Side-chain swaps in a minibinder against a Eubacteriales HTH domain protein

The target was a helix-turn-helix (HTH) domain-containing protein from Eubacteriales, possibly just one domain of it. The site combined helical surface, short strands and a loop, with several arginines among them.

Target sequence: MSAAERRKAVLAALCARRHDTYENLAQEFSVSTRTIQRDVEELMCSYPLKTVRGRYGGGVEVEEGFYLTRKTLTLKETELLRRLCAQLEKEDRKTIDGILSRFAPW

Starting 84-residue minibinder: SLLPEDTLLIIEDVKTKSGKTVRVYMVVYRRKKNGEIIYVANVYYIEDREYYGDIIGEFKDFEEALREAKRKFEELKREVRELQ

Predicted structure:
């Protein structure tokens, strides 16, 4: 795994988990904590990450509300799709049900 | 919920005694360790850039990880409700 690939994976992990420690990330990617710290410093140039104190030698949190990609439909989008789904043909209903299954928050 | 690559994230806003809102997180994610699939569970909150919580453990069974994560999540929420 290249350093660039590792940094991308570190960012994805942080964004999914909202926080992680240097120690845990170092173990996950089989590198030193110093290497993870350097990765985070580089990522902080472009992404809203902040260091935090605490157990396991400290770590990194992601700014509230920041996500790499849209992960879920909003409540409004979900309600709209459910309402419209009832009006569709069977095959289109299956497609919408698949979207809801993958992306609806509830 | 849908998360990138096998991460389950549950968030709940909990009010302290003074009415301050604290965001509490439950995370269960899958990864490889020594060629095996494991599940890692963590429950935490962050206040003033300080981490409060613990990694509950590593599990080979998802349902066990989820059960322990939920138990600790409820415990941590109760602790937060007692904060000033």
């Amino acid at each position: 795994m290249s350093a660039a690939e590792r940094r991308k994976a570190v960012l994805a992990a942080l964004c999914a988990r909202r926080h992680d420690t240097y120690e845990n990330l170092a173990q996950e990617f089989s590198v030193s904590t110093r290497t993870i710290q350097r990765d985070v410093e580089e990522l902080m140039c472009s992404y809203p990450l902040k260091t935090v104190r605490g157990r396991y030698g400290g770590g990194v949190e992601v700014e509230e509300g920041f996500y790499l990609t849209r992960k879920t439909l909003t409540l409004k989008e979900t309600e709209l799709l459910r309402r419209l789904c009832a009006q569709l043909e069977k095959e289109d209903r299956k497609t919408i049900d698949g979207i809801l299954s993958r992306f609806a928050p509830w | 919920s849908l998360l990138p690559e096998d991460t389950l994230l549950i968030i709940e806003d909990v009010k302290t005694k003074s009415g301050k809102t604290v965001r509490v997180y439950m995370v269960v994610y899958r990864r490889k360790k020594n060629g095996e699939i494991i599940y890692v569970a963590n429950v935490y909150y962050i206040e003033d850039r300080e981490y409060y919580g613990d990694i509950i453990g590593e599990f080979k069974d998802f349902e066990e990880a989820l059960r322990e994560a939920k138990r600790k999540f409820e415990e941590l929420k109760r602790e937060v409700r007692e904060l000033q």

At the start, the binder's strands lay across target A16 to H19 and reached the helix carrying target N24 and E28. Its fourth strand paired with the backbone of target R53, near the loop holding target R55 and Y56. Nothing here was measured experimentally; structures and binding effects alike were computed predictions.

Each trial changed the best design so far, called the parent. Residues belong to the binder unless marked as the target's.

Trial 1. Y52W and D54E were made together. Y52, in the fourth strand, had no stable contact, while D54, in the fifth, formed a salt bridge with target R55 and a hydrogen bond with target Y56. Introducing the pair was predicted to raise binding, and the variant became the parent. W52 stayed unengaged and E54 only grazed its old partners, but the binder shifted so that Y51 rested against target R55 and Y56, and the G53 backbone hydrogen-bonded to target R55. The new seating may explain the gain, though neither swap was tested alone.

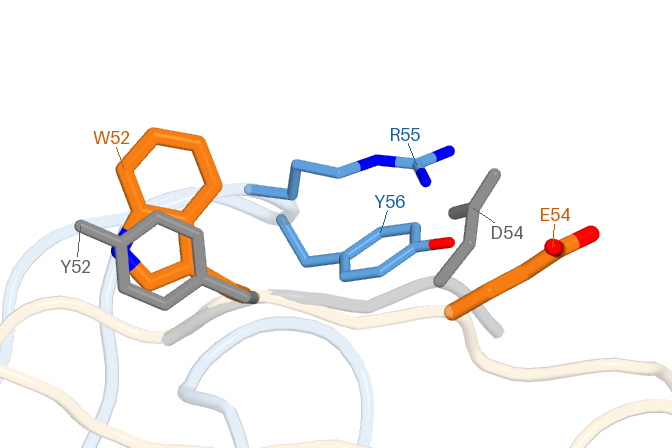
D54E and Y52W near target R55 and Y56, with old side chains in gray, new ones in orange and target residues in blue. In every panel, a dashed line is a polar contact in that particular model; the description keeps to bonds found in a majority of the models.

Trial 2. L9W replaced a first-strand leucine lying against target R18, and E58Y a loop glutamate that brushed target Q27. With both in place, binding was expected to fall far below the parent's, so they were dropped. No reliable binding arrangement emerged. Tryptophan may have been too bulky beside target R18, but the tyrosine could also have contributed.

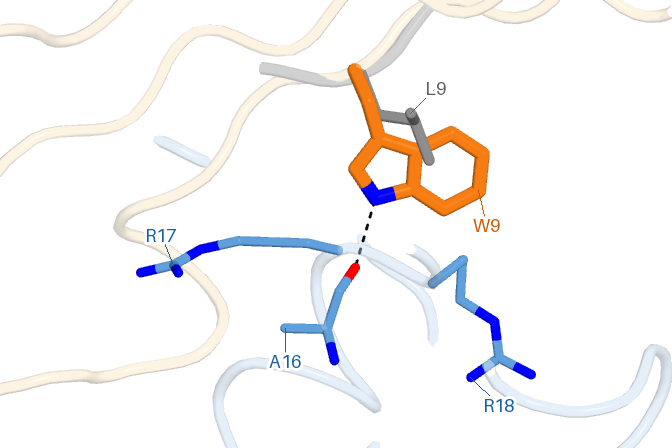
L9W beside target A16, R17 and R18.

Trial 3. V27T put a hydroxyl on a second-strand residue that sat against target R17. According to the prediction, the binder was about as good at holding the target as before, and the parent stayed. T27 kept the contact, while R31 picked up target Q27 and the backbone of target N24. Threonine has nearly the same branched shape as valine, which probably preserved the fit.

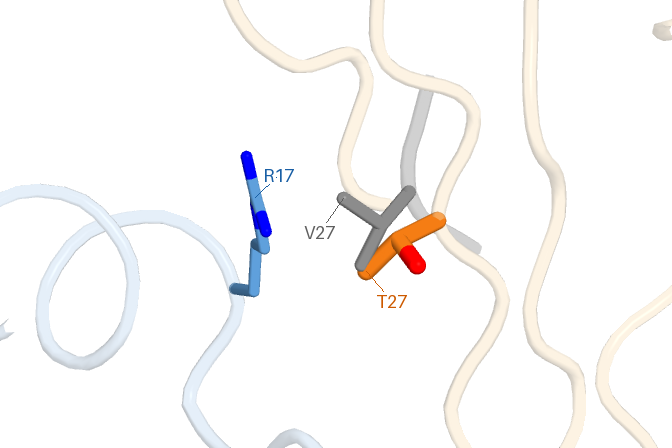
V27T next to target R17.

Trial 4. G53Q added a side chain to the loop glycine whose backbone bonded to target R55. The swap sharply lowered predicted binding and was discarded. The binder could not be placed with confidence. Glycine needs little room and allows unusual backbone angles, and either property may have mattered here.

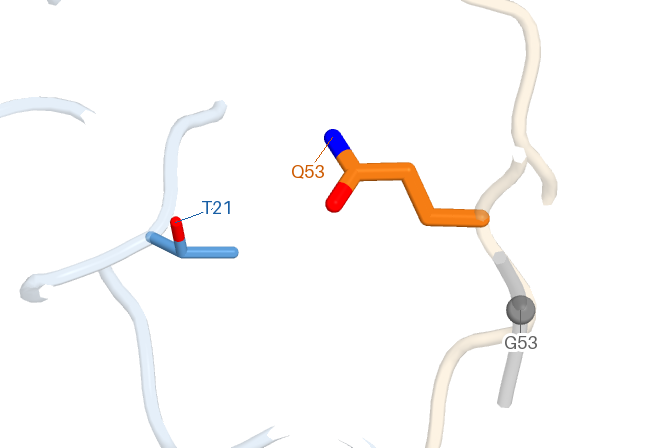
G53Q with target T21.

Trial 5. Y51L changed the fourth-strand tyrosine that lay against target H19, R55 and Y56 and paired its backbone with target R53. Binding was expected to decrease greatly relative to the parent, which was kept. There was no dependable complex to inspect. Leucine, branched and wholly nonpolar, may have suited these polar surroundings less than a side chain bearing a hydroxyl.

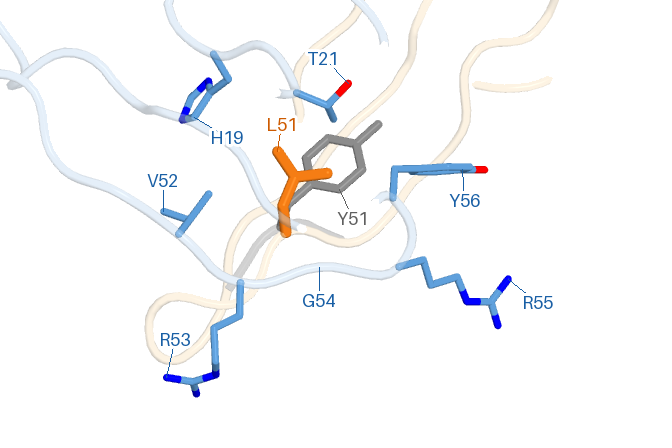
Y51L among target H19, T21 and V52 through Y56.

Trial 6. R31E reversed the charge of a second-strand residue resting on target E28. The prediction made this binder much worse at holding the target, and R31 was retained. No convincing pose was found. Repulsion between the new glutamate and target E28 was a likely cause.

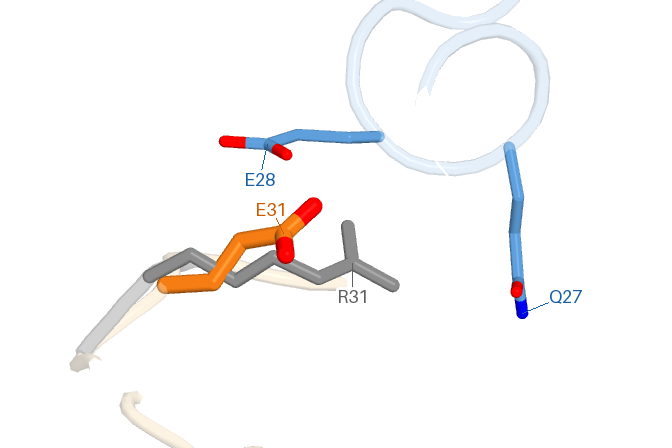
R31E near target Q27 and E28, with the variant laid onto the parent's pose.

Trial 7. E50D and E54D shortened two glutamates. E50 both packed against and salt-bridged target R53, whereas E54 skimmed target R55 and Y56. Introducing both lowered modelled binding, so the parent stood. D50 kept the salt bridge but lost the packing. D54 regained its original bonds, while the Y51 and G53 contacts gained in trial 1 disappeared. This hinted that position 54 influenced the seating, although either swap could have caused the decline.

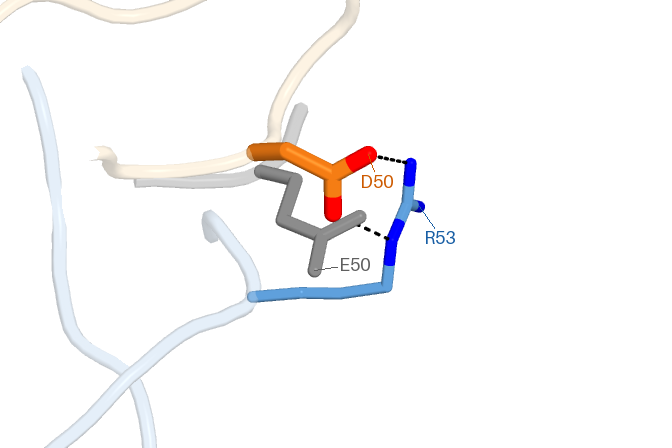
E50D beside target R53.

Trial 8. V27L enlarged the valine against target R17, and E54D again shortened the glutamate at the edge of target R55 and Y56. For this variant, binding was expected to drop steeply, and it was set aside. Its placement on the target was uncertain. Since D54 had allowed a defined complex before, a poor fit of leucine was the likelier explanation, though it was not isolated.

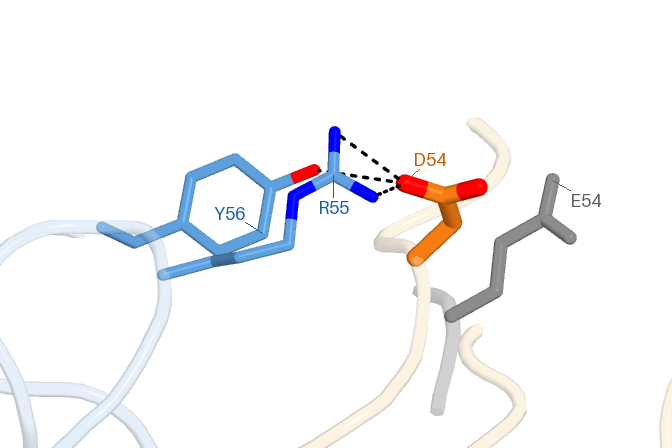
E54D near target R55 and Y56.

Trial 9. Y44L replaced a third-strand tyrosine that leaned on target H19 and hydrogen-bonded to the backbone of target R17. According to the prediction, the binder became far worse at holding the target, so Y44 stayed. No trustworthy pose remained. Leucine offers neither a flat ring nor a hydroxyl, so it probably could not take over either job.

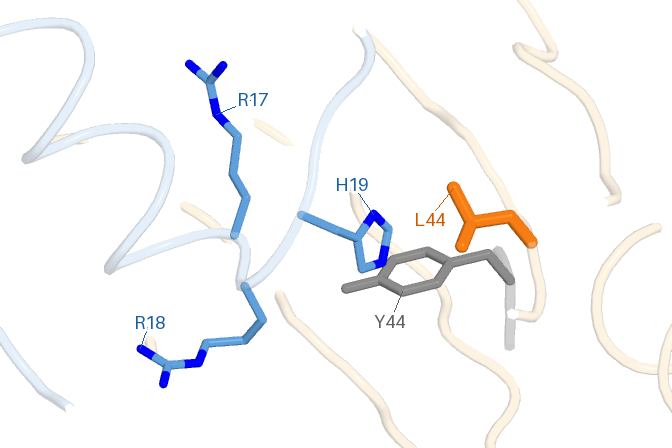
Y44L alongside target R17, R18 and H19.

Trial 10. E5D shortened a loop residue with no lasting target contact. Introducing it left predicted binding essentially intact, and the parent was unchanged. D5 found no partner either, as seemed reasonable for a conservative swap outside the interface.

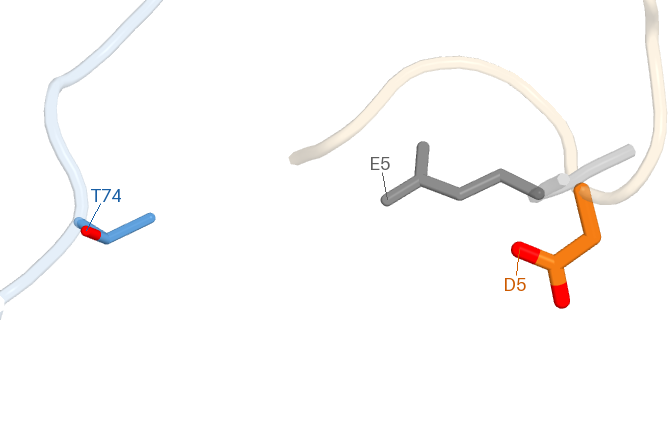
E5D with target T74.

Trial 11. E58P put proline in place of the loop glutamate that lightly touched target Q27. Binding was expected to increase relative to the parent, and the swap was carried forward. P58 made no persistent contact, but N42 gained a hydrogen bond to target H19. Proline restricts the backbone, so it may have helped indirectly by steadying the neighbouring strands.

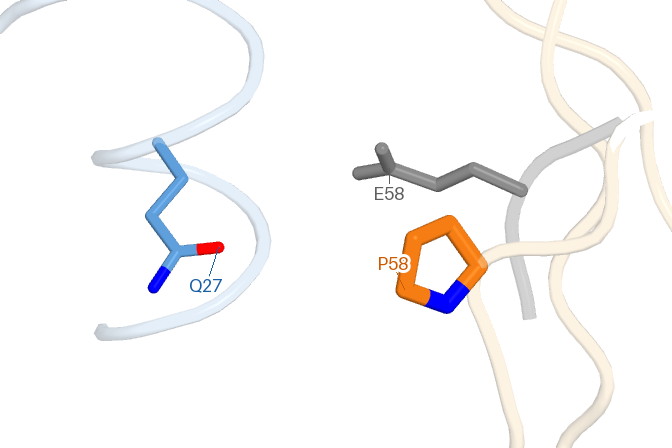
E58P near target Q27.

Trial 12. R23L and E50I made two charged strand positions hydrophobic. R23 had a salt bridge to target E64, and E50 had both packing and a salt bridge with target R53. The computed result was a weaker hold on the target, and neither swap was kept. L23 lost contact and I50 scarcely reached target R53. The binder moved, gaining contacts with target N24 and R55 but losing hydrogen bonds from N42 and the D48 backbone. The gains apparently did not make up for these bonds and the original charge pairs.

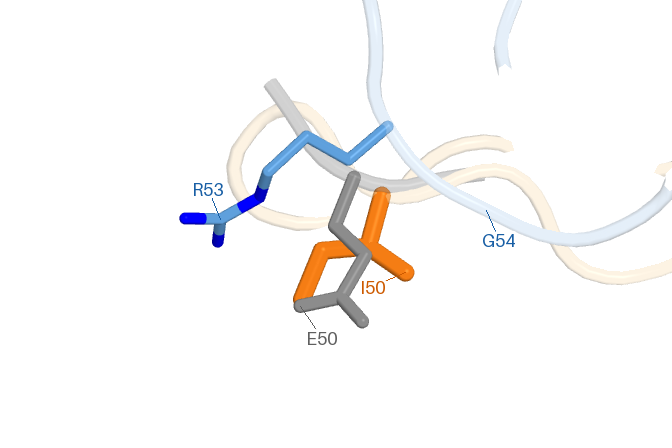
E50I beside target R53 and G54.

Trial 13. N42D changed the third-strand asparagine bonded to target H19, and Y51S shrank the tyrosine lying against target H19, R55 and Y56. Introducing the two raised predicted binding, giving a new parent. D42 formed a salt bridge with target R55 despite sitting near the like-charged target D20. S51 kept the strand pairing, still touched target H19 and R55, and added hydrogen bonds to the backbone of target R53 and R55. Y44 and I55 gained contacts, while G53 lost its bond. Serine may have supplied polar bonds that leucine could not, but its contribution could not be separated from that of D42.

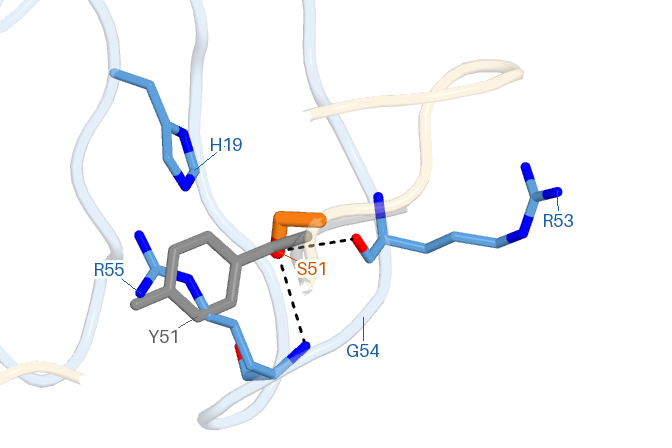
Y51S among target H19, R53, G54 and R55, with the old binder laid onto the new pose.

Trial 14. P4L altered a loop proline with no regular partner. Y44Q replaced the tyrosine that by then packed against target H19 and R55 and bonded to the backbone of target R17 and H19. Binding was expected to decrease greatly, and the parent remained. No complex was modelled with confidence. Taken with Y44L, this suggested that the ring mattered and polarity alone was insufficient, although P4L might have contributed.

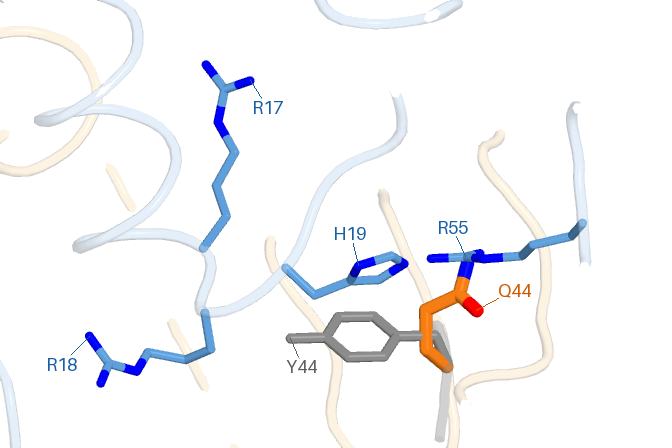
Y44Q near target R17, R18, H19 and R55, with the variant laid onto the parent's pose.

Trial 15. E5M changed the unengaged loop glutamate, and Y25P a second-strand tyrosine resting on target R18. By prediction, the binder held the target about equally well, and the pair was not adopted. M5 grazed target K71, P25 lost contact, and a shift in pose gave S51 a backbone-to-backbone bond with target R55. Proline usually disrupts strands, and the contacts did not clearly explain why it was tolerated.

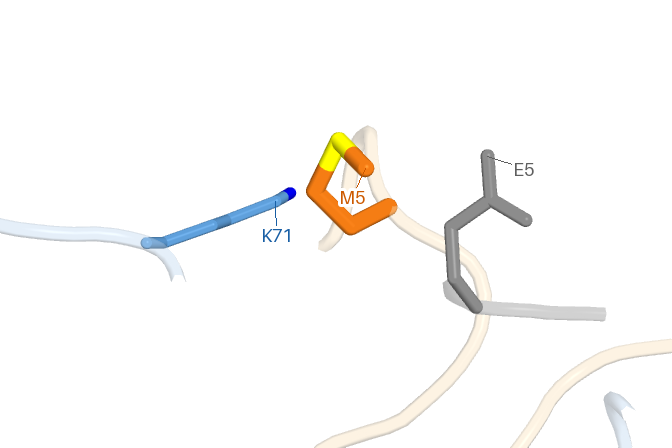
E5M near target K71, with the old binder laid onto the new pose.

Trial 16. R49H replaced a loop arginine that hydrogen-bonded to the side chain and backbone of target T51 and paired with the backbone of target R53. The swap left computed binding roughly unchanged, so the parent stayed. H49 kept only the backbone pairing, while E50 gained packing on target G54 and S51 a backbone bond to target R55. The main chain probably mattered more here than the side chain.

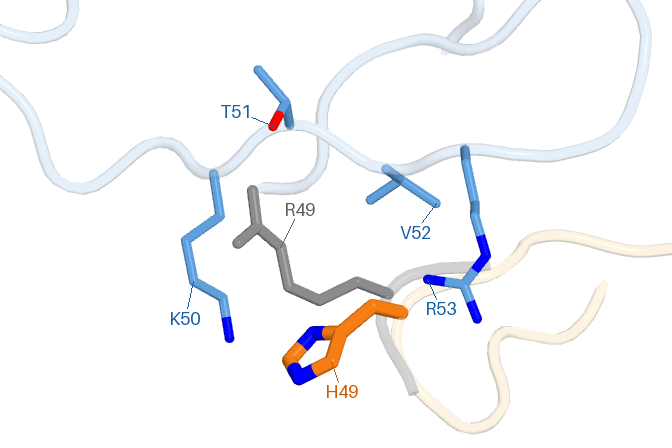
R49H along target K50, T51, V52 and R53.

Trial 17. I10L changed a first-strand residue without a stable contact, and R23W replaced the arginine paired with target E64. Binding was expected to decrease relative to the parent, and both were dropped. L10 remained unengaged and W23 only brushed target E64. The binder shifted, R49 lost a bond to target T51, and S51 traded one with target R53 for one with target R55. The missing salt bridge was a plausible cause, as in trial 12, but R23 was never changed alone.

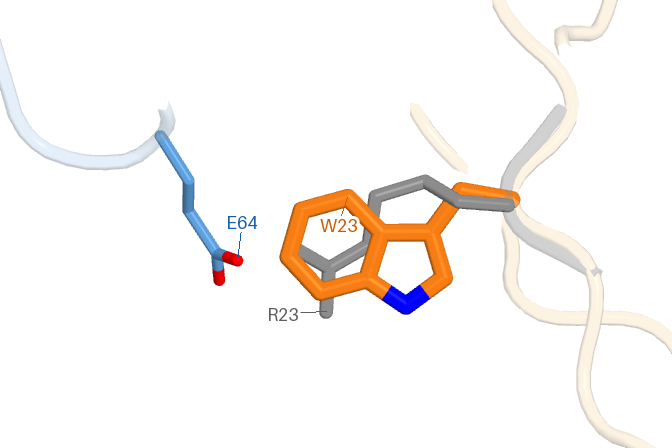
R23W beside target E64.

Trial 18. V27D put a charge on the residue packed against target R17, and Y39L changed a third-strand tyrosine with no consistent contact. According to the prediction, the binder became worse at holding the target, and the parent was retained. D27 hardly touched target R17 and formed no salt bridge. As the pose moved, R31 gained contacts with target N24 and Q27, but T7 and L9 came off target A16 and R18. This arginine seemed to serve better as a packing surface than as a charge partner, though Y39L could not be excluded.

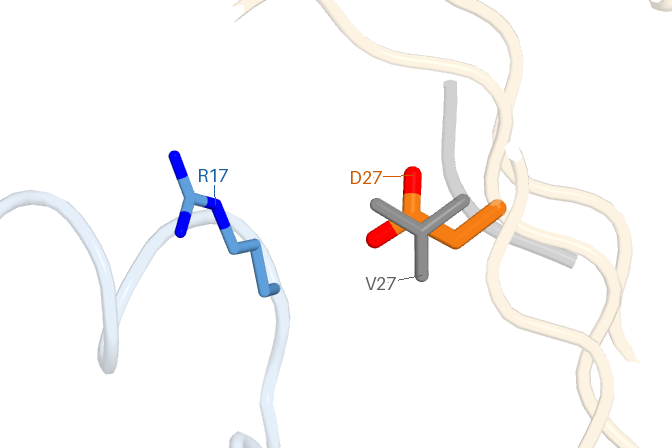
V27D next to target R17.

Trial 19. E54V replaced the glutamate that just reached target R55 and Y56. Introducing it lowered predicted binding severely, and E54 stayed. The binder had no well-defined position on the target. The slight contacts of E54 did not explain so large a loss, though an acidic side chain may have been useful near target R55.

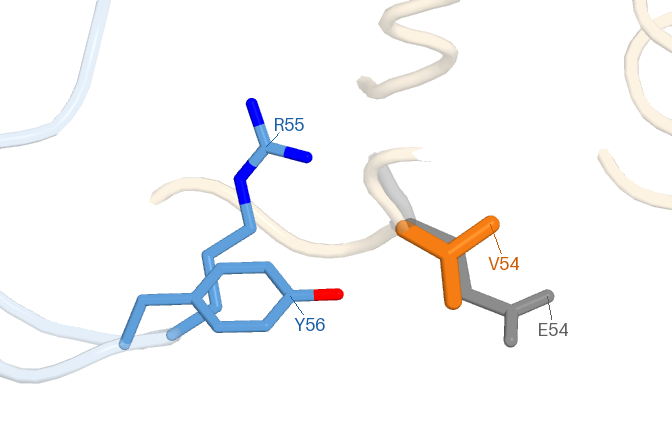
E54V near target R55 and Y56, with the variant laid onto the parent's pose.

The best design overall came from trial 13. It carried N42D, Y51S, Y52W, D54E and E58P, had a confidently modelled interface, and was predicted to bind far better than the start.

Final sequence: SLLPEDTLLIIEDVKTKSGKTVRVYMVVYRRKKNGEIIYVADVYYIEDRESWGEIIGPFKDFEEALREAKRKFEELKREVRELQ

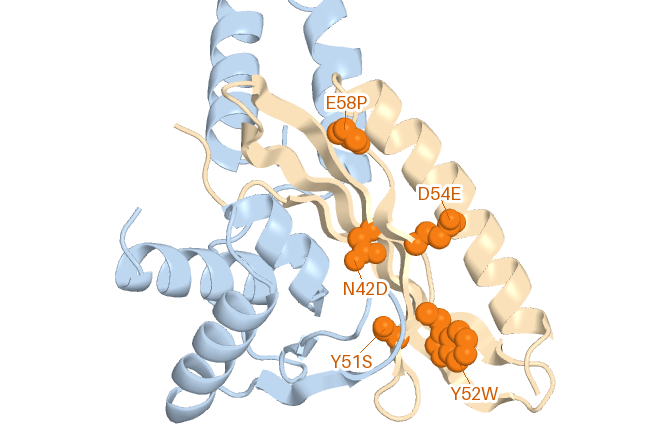
The whole final complex, with the target in pale blue, the binder in pale orange and side chains that differ from the start as orange spheres.

The predictions favored a binder that paired its backbone with target R53 through positions 49 and 51 and gathered side chains around target H19 and R55. That meant tyrosine at 44 for packing and hydrogen bonding, aspartate at 42 together with serine at 51, glycine at 53 and an acidic residue at 54, where the best design had glutamate. Proline was favored in the loop at 58. I46 packed against target H19, V52 and E61 but was never varied.

Around that centre, they favored compact valine or threonine at 27 against target R17, and arginine over glutamate at 31 beside target E28. On the weaker evidence of paired swaps, they also favored arginine at 23 for target E64 and glutamate at 50 for target R53. Positions 5, 25 and 49 tolerated the swaps tried. The predictions argued against leucine at 44 or 51, glutamine at 53 and valine at 54 and, less certainly, against tryptophan at 9, glutamine at 44 and a larger or charged residue at 27.